Client: The target is a bacterial BlaI family transcriptional regulator: MAKSKLLPLAEGQLEIMEIVWKGGEVTVGEVWKALSARRRVARNTVQTTLQRLKEQGWLHSRTDSHAHRYRAAVPREATVRNMLRRLVDVVFSGSTEGLLAALLDRRTVSPEEAARIRTLIDRAERKRP

The starting minibinder is: SEKEEYKELFEALFKIYEAFKQEYEELKKNNGDKDSEEIKELEKFLKRFKKELNQLMSLFKKQ

This is the structural model for those sequences.
């Protein structure tokens, strides 16, 4: 129960988690190389962020020879579901029916699309202990 | 696919956000310079909505 309420990821932390999810198990250098392809970032900043994500429960690590290797403790799919659940909780006060009604009333989705969206939200809610 | 389902959901949620933002702007226009508690609460709601939605959508922007 306590670990099901991970703190929300900051914008830079989510970017790093995406690299880890894609790579599976990565080193600091591999994450730094992937980020450096798009923007300037210090290697020490990447190292500190990875350590903080581990401390927060987002990553596991192990030592292999001379390198720390990180892997995701929380899968990407579960992270998306948790973010959706938080949005429903914050914006629609936990009312999935209110959300679906708003989508239909504003002609944002068809009934068939609403049924698919209902299924997705129901899956996320069932994982709520 | 599950990825396409999330994309449809996020696009629908963004349209709802835009509708609420338009409602906020109409309320603010009709009230002139008045900063009612209702307008302040709607502004706070919109900021939270946008923040949460942008974070979700960022997971799908690299495609």
């Amino acid at each position: 129960m306590a670990k099901s309420k991970l703190l929300p990821l900051a914008e830079g932390q989510l970017e790093i988690m995406e690299i880890v999810w894609k790579g599976g198990e990565v080193t600091v250098g591999e994450v730094w190389k992937a980020l450096s392809a798009r923007r300037r970032v210090a290697r020490n900043t990447v190292q500190t962020t990875l350590q903080r994500l581990k401390e927060q429960g987002w990553l596991h690590s192990r030592t292999d020879s001379h390198a720390h290797r990180y892997r995701a403790a929380v899968p990407r799919e579960a992270t998306v579901r948790n973010m959706l659940r938080r949005l429903v909780d914050v914006v629609f006060s936990g009312s999935t029916e209110g959300l679906l009604a708003a989508l239909l009333d504003r002609r944002t989705v068809s009934p068939e699309e609403a049924a698919r969206i209902r299924t997705l939200i129901d899956r996320a809610e069932r994982k709520r202990p | 696919s599950e990825k396409e389902e999330y994309k449809e959901l996020f696009e629908a949620l963004f349209k709802i956000y835009e509708a609420f933002k338009q409602e906020y702007e109409e309320l603010k226009k009709n009230n002139g310079d008045k900063d009612s508690e209702e307008i302040k609460e709607l502004e706070k709601f919109l900021k939270r909505f946008k923040k949460e939605l942008n974070q979700l959508m960022s997971l799908f922007k690299k495609q």

Consultant: Every structure and binding verdict here comes from prediction rather than measurement.

Client: Is F10A with L59N likely to harm binding?

Consultant: Yes, likely very harmful. Binder L59, on helix 2, nestles against target L14, E18, V80 and M83, a largely greasy patch that probably suits asparagine poorly. Binder F10, on helix 1, makes no consistent target contact. The candidate finds no reliable docking, and either mutation could be responsible. The starting sequence remains the working design.

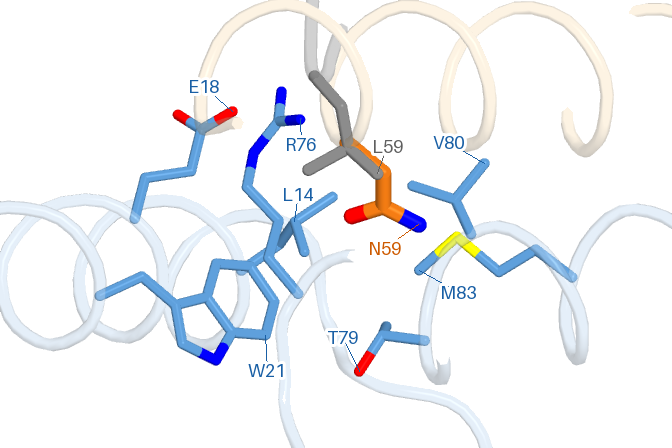
L59N laid onto the earlier pose near target L14, E18, V80 and M83, with the old side chain gray, the new orange and target residues blue. Only one of the repeated predictions is pictured each time, with dashes for its possible hydrogen bonds; the text counts only contacts that most of the models share.

Client: L13W: keep or toss, binding-wise?

Consultant: Toss; predicted binding worsens. Binder L13, on helix 1, rests against target L87 and L99. Tryptophan keeps L87 and reaches V91, I117 and I121, but the binder shifts, suggesting the ring is too bulky for the original fit.

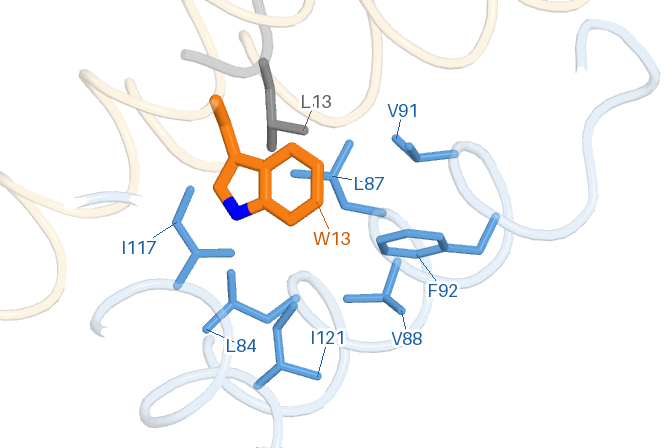
L13W among target L87, V91, I117 and I121.

Client: Would L13N with R48Q disrupt binding?

Consultant: Yes, predicted binding is badly disrupted, with no convincing placement. Asparagine puts a polar group where binder L13 meets target leucines, while glutamine shortens binder R48, which lies against target V90 from helix 2. Their effects can't be separated.

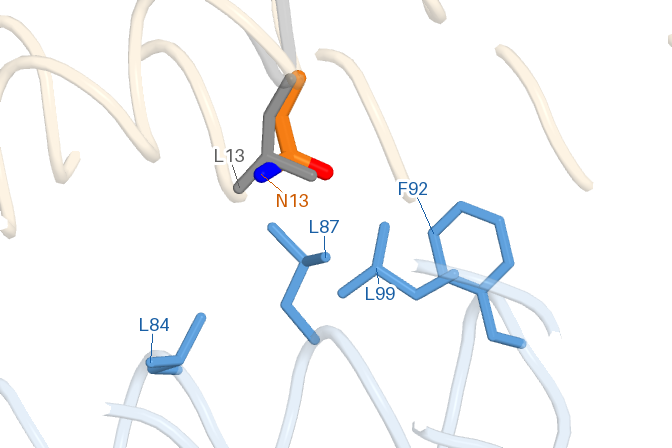
L13N laid onto the earlier pose near target L87 and L99.

Client: With E52I, is binding tightened or loosened?

Consultant: Loosened, going by the prediction. Binder E52, on helix 2, lies along target R86 and L87 and forms a salt bridge with that arginine. Isoleucine cannot pair with the charge, which may be why the docking becomes uncertain.

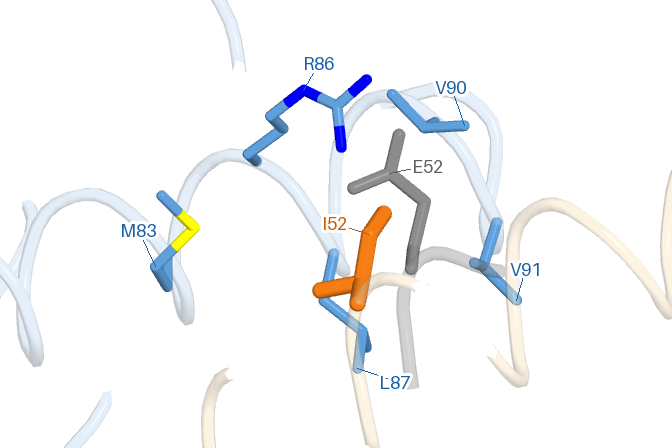
E52I beside target R86, L87 and V90.

Client: Compare the F10E and R48Y candidate with the working design: which binds more tightly?

Consultant: The working design is predicted to, by far. The candidate has no dependable pose. Tyrosine replaces the flexible binder arginine beside target V90, and glutamate puts a charge where binder F10 may support the fold. Either could be the problem.

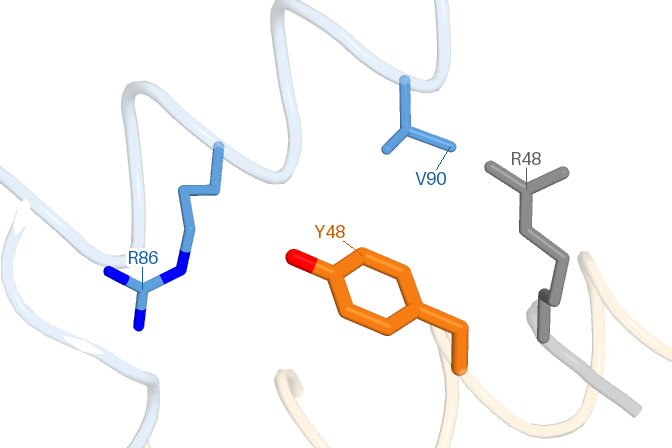
R48Y beside target R86 and V90.

Client: Is L13A likely to be harmful?

Consultant: Yes, likely severely so, and no clear binding arrangement emerges. Alanine is probably too short to reach target L87 and L99. Together with the tryptophan result, this suggests binder position 13 needs a medium-sized hydrophobic side chain.

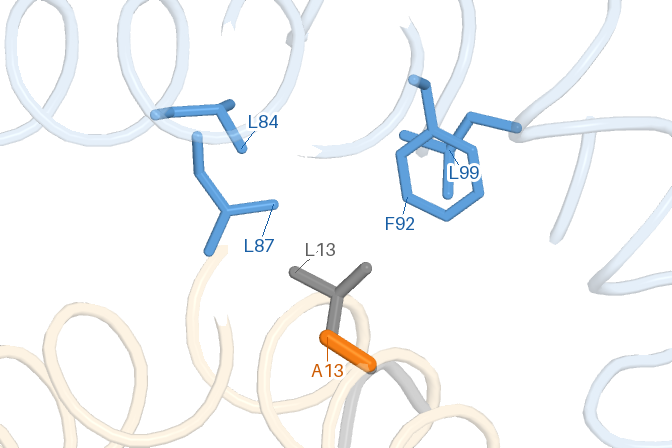
L13A laid onto the earlier pose near target L87 and L99.

Client: L59K: keep or toss?

Consultant: Toss; predicted binding falls sharply, and the binder has no settled position. This time binder position 59 changes alone. Lysine presumably fits poorly where leucine covers target L14, V80 and M83, and it brings a positive charge near target R76.

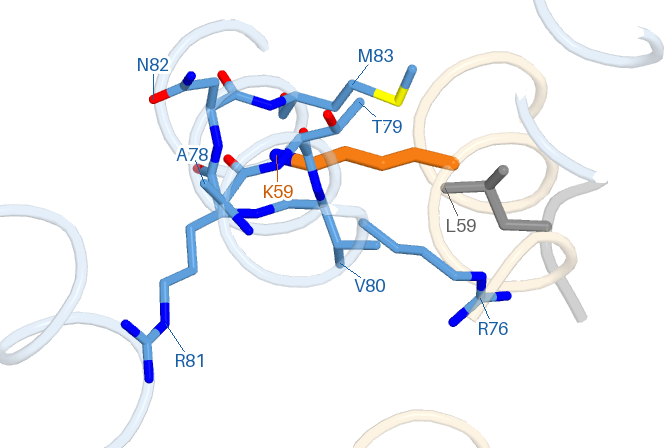
L59K laid onto the earlier pose near target R76, V80 and M83.

Client: Would A12I with S58V disrupt binding?

Consultant: No, the pair greatly enhances predicted binding. On binder helix 1, A12 only grazes target L103, T108 and V109, whereas isoleucine sits against E113, R116 and I117. On helix 2, S58 just brushes target L14 and E18, whereas valine meets E11, L14 and E15. Binder K15 also gains a salt bridge with target E113. Both larger side chains plausibly fill spare room, though neither can take sole credit. This becomes the working design.

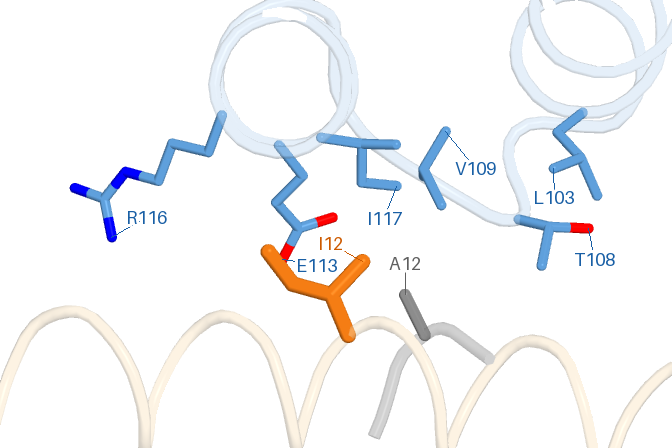
A12I with target L103, E113, R116 and I117.

Client: Do L9E and Q55M together tighten or loosen binding?

Consultant: Seemingly neither, as modelled. Binder L9, on helix 1, touches target L84, R116 and L120; glutamate gives up L84 but forms a salt bridge with R116. Binder Q55, on helix 2, hydrogen bonds to the backbone of target L9; methionine loses that bond but lies against target A10, E11 and L14. Gains and losses may cancel, and neither mutation is kept.

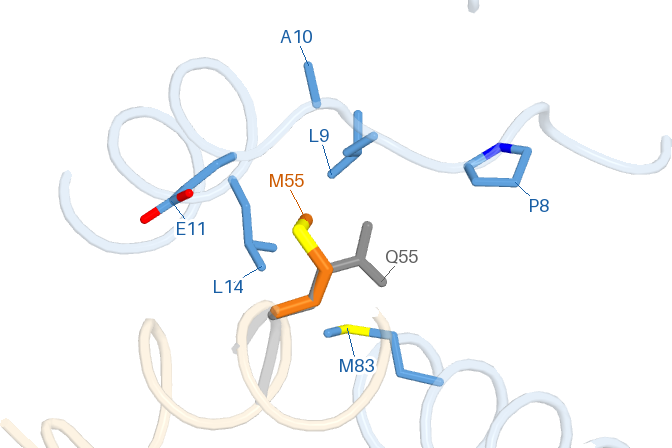
Q55M near target L9, A10, E11 and L14.

Client: Which binds more tightly, the Y6N candidate or the working design?

Consultant: The Y6N candidate, according to the prediction. Binder Y6, on helix 1, touches target V80, R81 and L84 and hydrogen bonds to R81. Asparagine retains that bond and the V80 and L84 contacts, and adds hydrogen bonds to target E77, including its backbone. Binder E5 also pairs with target R81. A compact amide seems to suit this partly charged edge, and Y6N joins the working design.

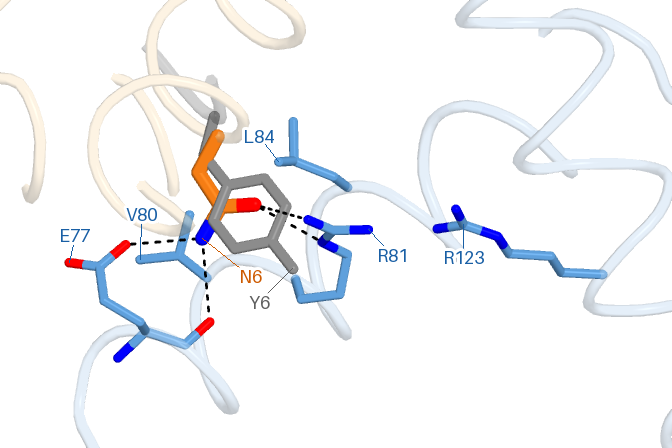
Y6N with target E77, V80, R81 and L84.

Client: Is F10L likely to hurt binding?

Consultant: Yes, likely a great deal. Both phenylalanine and leucine only skim target L84, so their direct contacts don't explain it. The salt bridge from binder E5 to target R81 disappears, among other small rearrangements. Every candidate replacing binder F10 has fared badly, so perhaps its ring holds the binder's helices in place.

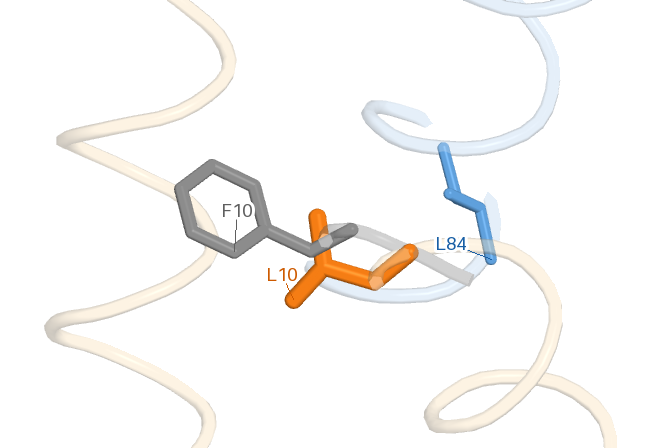
F10L beside target L84.

Client: E5L with L9K: keep or toss?

Consultant: Toss; binding is expected to worsen. Leucine at binder position 5 loses the salt bridge to target R81 and finds no regular partner. Lysine at binder position 9 keeps target L84 but loses L120, and the binder shifts. Repulsion from nearby target arginines is possible, but this pair alone can't assign blame.

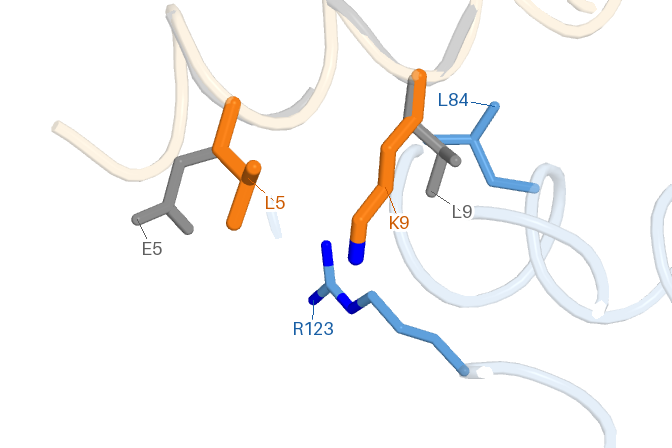
L9K and E5L near target L84 and R123, with the old binder laid onto the new pose.

Client: Would F20L with E52I disrupt binding?

Consultant: Yes, heavily, in the prediction. Binder F20, on helix 1, contacts target L99, while leucine there only brushes R106. Isoleucine at binder position 52 still touches target L87 and V90 but forfeits the R86 salt bridge. E52I was unfavorable alone in the starting design, so it probably contributes; the share due to F20L is unknown.

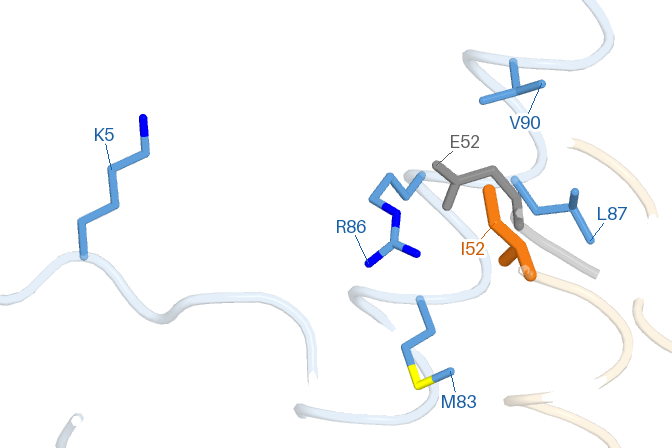
E52I against target R86, L87 and V90.

Client: With I12L, is binding tightened or loosened?

Consultant: Neither, apparently, in the model. Both side chains at binder position 12 rest on target E113 and I117, so hydrophobic bulk may matter more than branching. The working design keeps isoleucine.

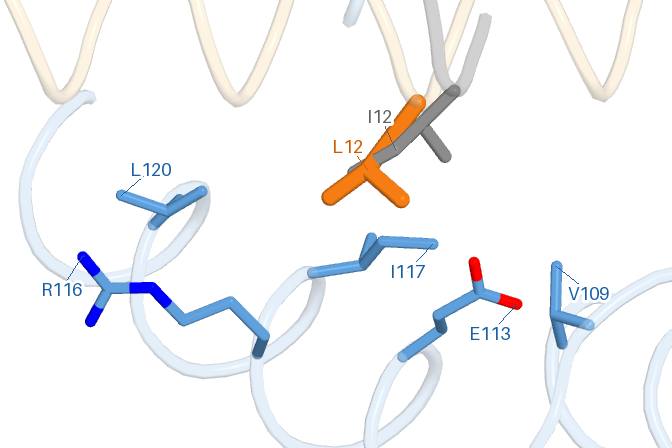
I12L near target E113, R116 and I117.

Client: Compare the E23N candidate with the working design: which binds more tightly?

Consultant: Neither; their predicted binding looks equivalent. Binder E23, on helix 1, forms a salt bridge with target R106, while asparagine has no lasting contact. That pair may be too exposed to water to contribute much. E23 stays.

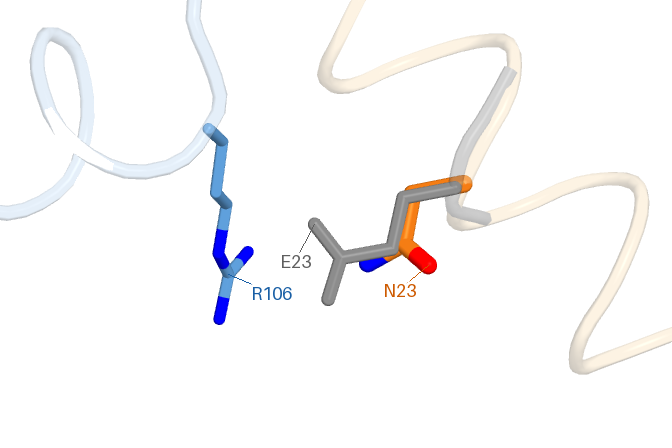
E23N beside target R106.

Client: Is I16V likely to be harmful?

Consultant: No, likely neutral. Binder I16, on helix 1, touches target L103 and V109. The shorter valine keeps only L103, which appears to be enough. The working design is unchanged.

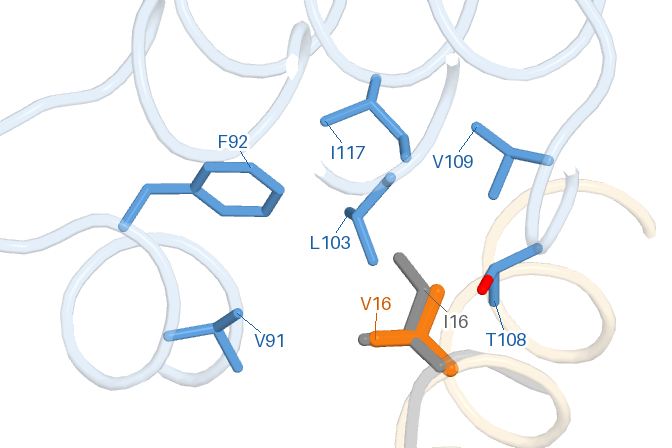
I16V near target L103 and V109.

Client: L13P: keep or toss?

Consultant: Toss; predicted binding deteriorates drastically, leaving no credible pose. In the working design, binder L13 sits against target L87 and V88. Proline would shrink that contact and, lacking a backbone hydrogen-bond donor, probably distort helix 1.

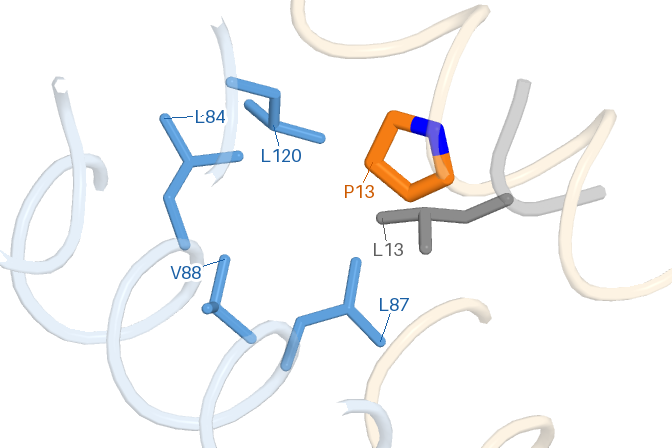
L13P near target L84, L87 and V88.

Client: Would F49M with L59I disrupt binding?

Consultant: No, predicted binding looks undisturbed. On binder helix 2, methionine covers target L87 and V91 just as F49 does. Isoleucine keeps L59's contacts with target L14 and E18, trades M83 for V80, and loses a backbone hydrogen bond to R76. Staying hydrophobic probably preserves the fit, but neither mutation is adopted.

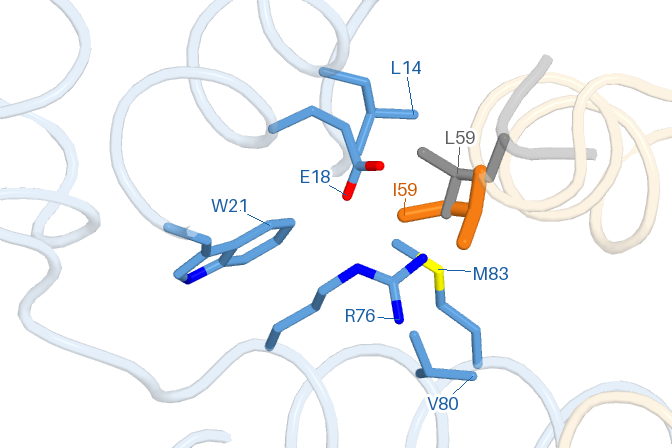
L59I among target L14, E18, V80 and M83.

Client: With E5L alone, is binding tightened or loosened?

Consultant: Seemingly neither, as computed, so it isn't kept. Leucine gives up binder E5's salt bridge with target R81 and merely grazes R116. That bridge looks dispensable, which points to L9K as the likelier cause of the earlier pair's decline.

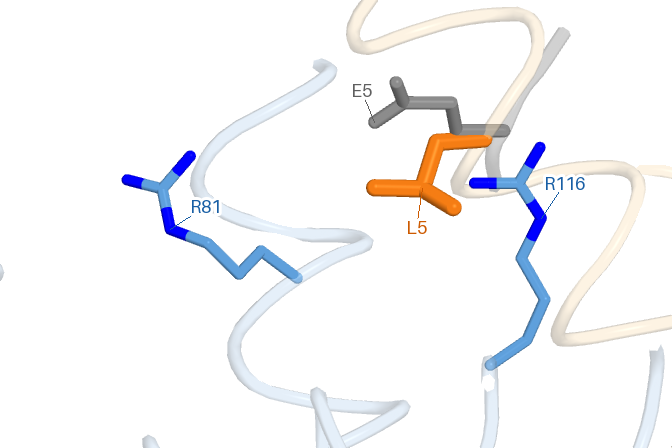
E5L near target R81 and R116.

Client: Which design comes out best overall?

Consultant: The one carrying Y6N, A12I and S58V. It has a confidently modelled interface and is predicted to bind far better than the start.

Its sequence is: SEKEENKELFEILFKIYEAFKQEYEELKKNNGDKDSEEIKELEKFLKRFKKELNQLMVLFKKQ

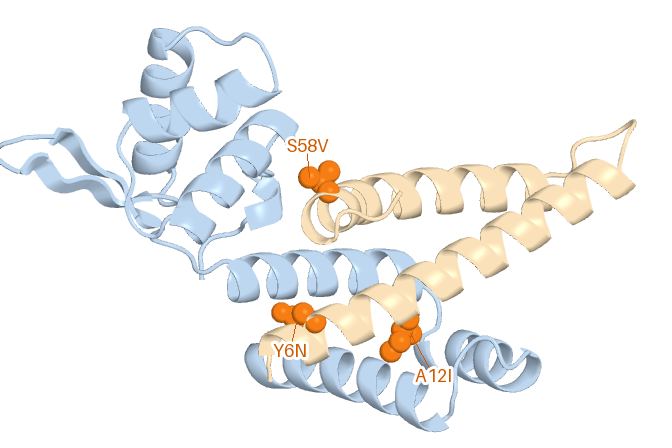
The final complex, with the target pale blue, the binder pale orange and side chains differing from the start as orange spheres.

Client: What does this target want from a binder?

Consultant: The predictions favor two helices covering the hydrophobic surface around target M83, L84, L87 and V91. On the binder, they favor leucine at 13, a hydrophobic residue such as leucine or isoleucine at 59, and phenylalanine at 10, despite its minimal target contact. Filling out 12 and 58 together helps, with isoleucine or leucine at 12 and valine at 58. Positions 16 and 49 appear to tolerate conservative hydrophobic swaps.

Among polar contacts, they favor binder N6 hydrogen bonding to target E77 and R81, and binder E52 pairing with target R86. The salt bridges from binder E5 and E23 seem optional. They disfavor shrinking, greatly enlarging or kinking binder position 13, replacing F10, removing the charge at 52, and placing lysine at 59 or, probably, at 9.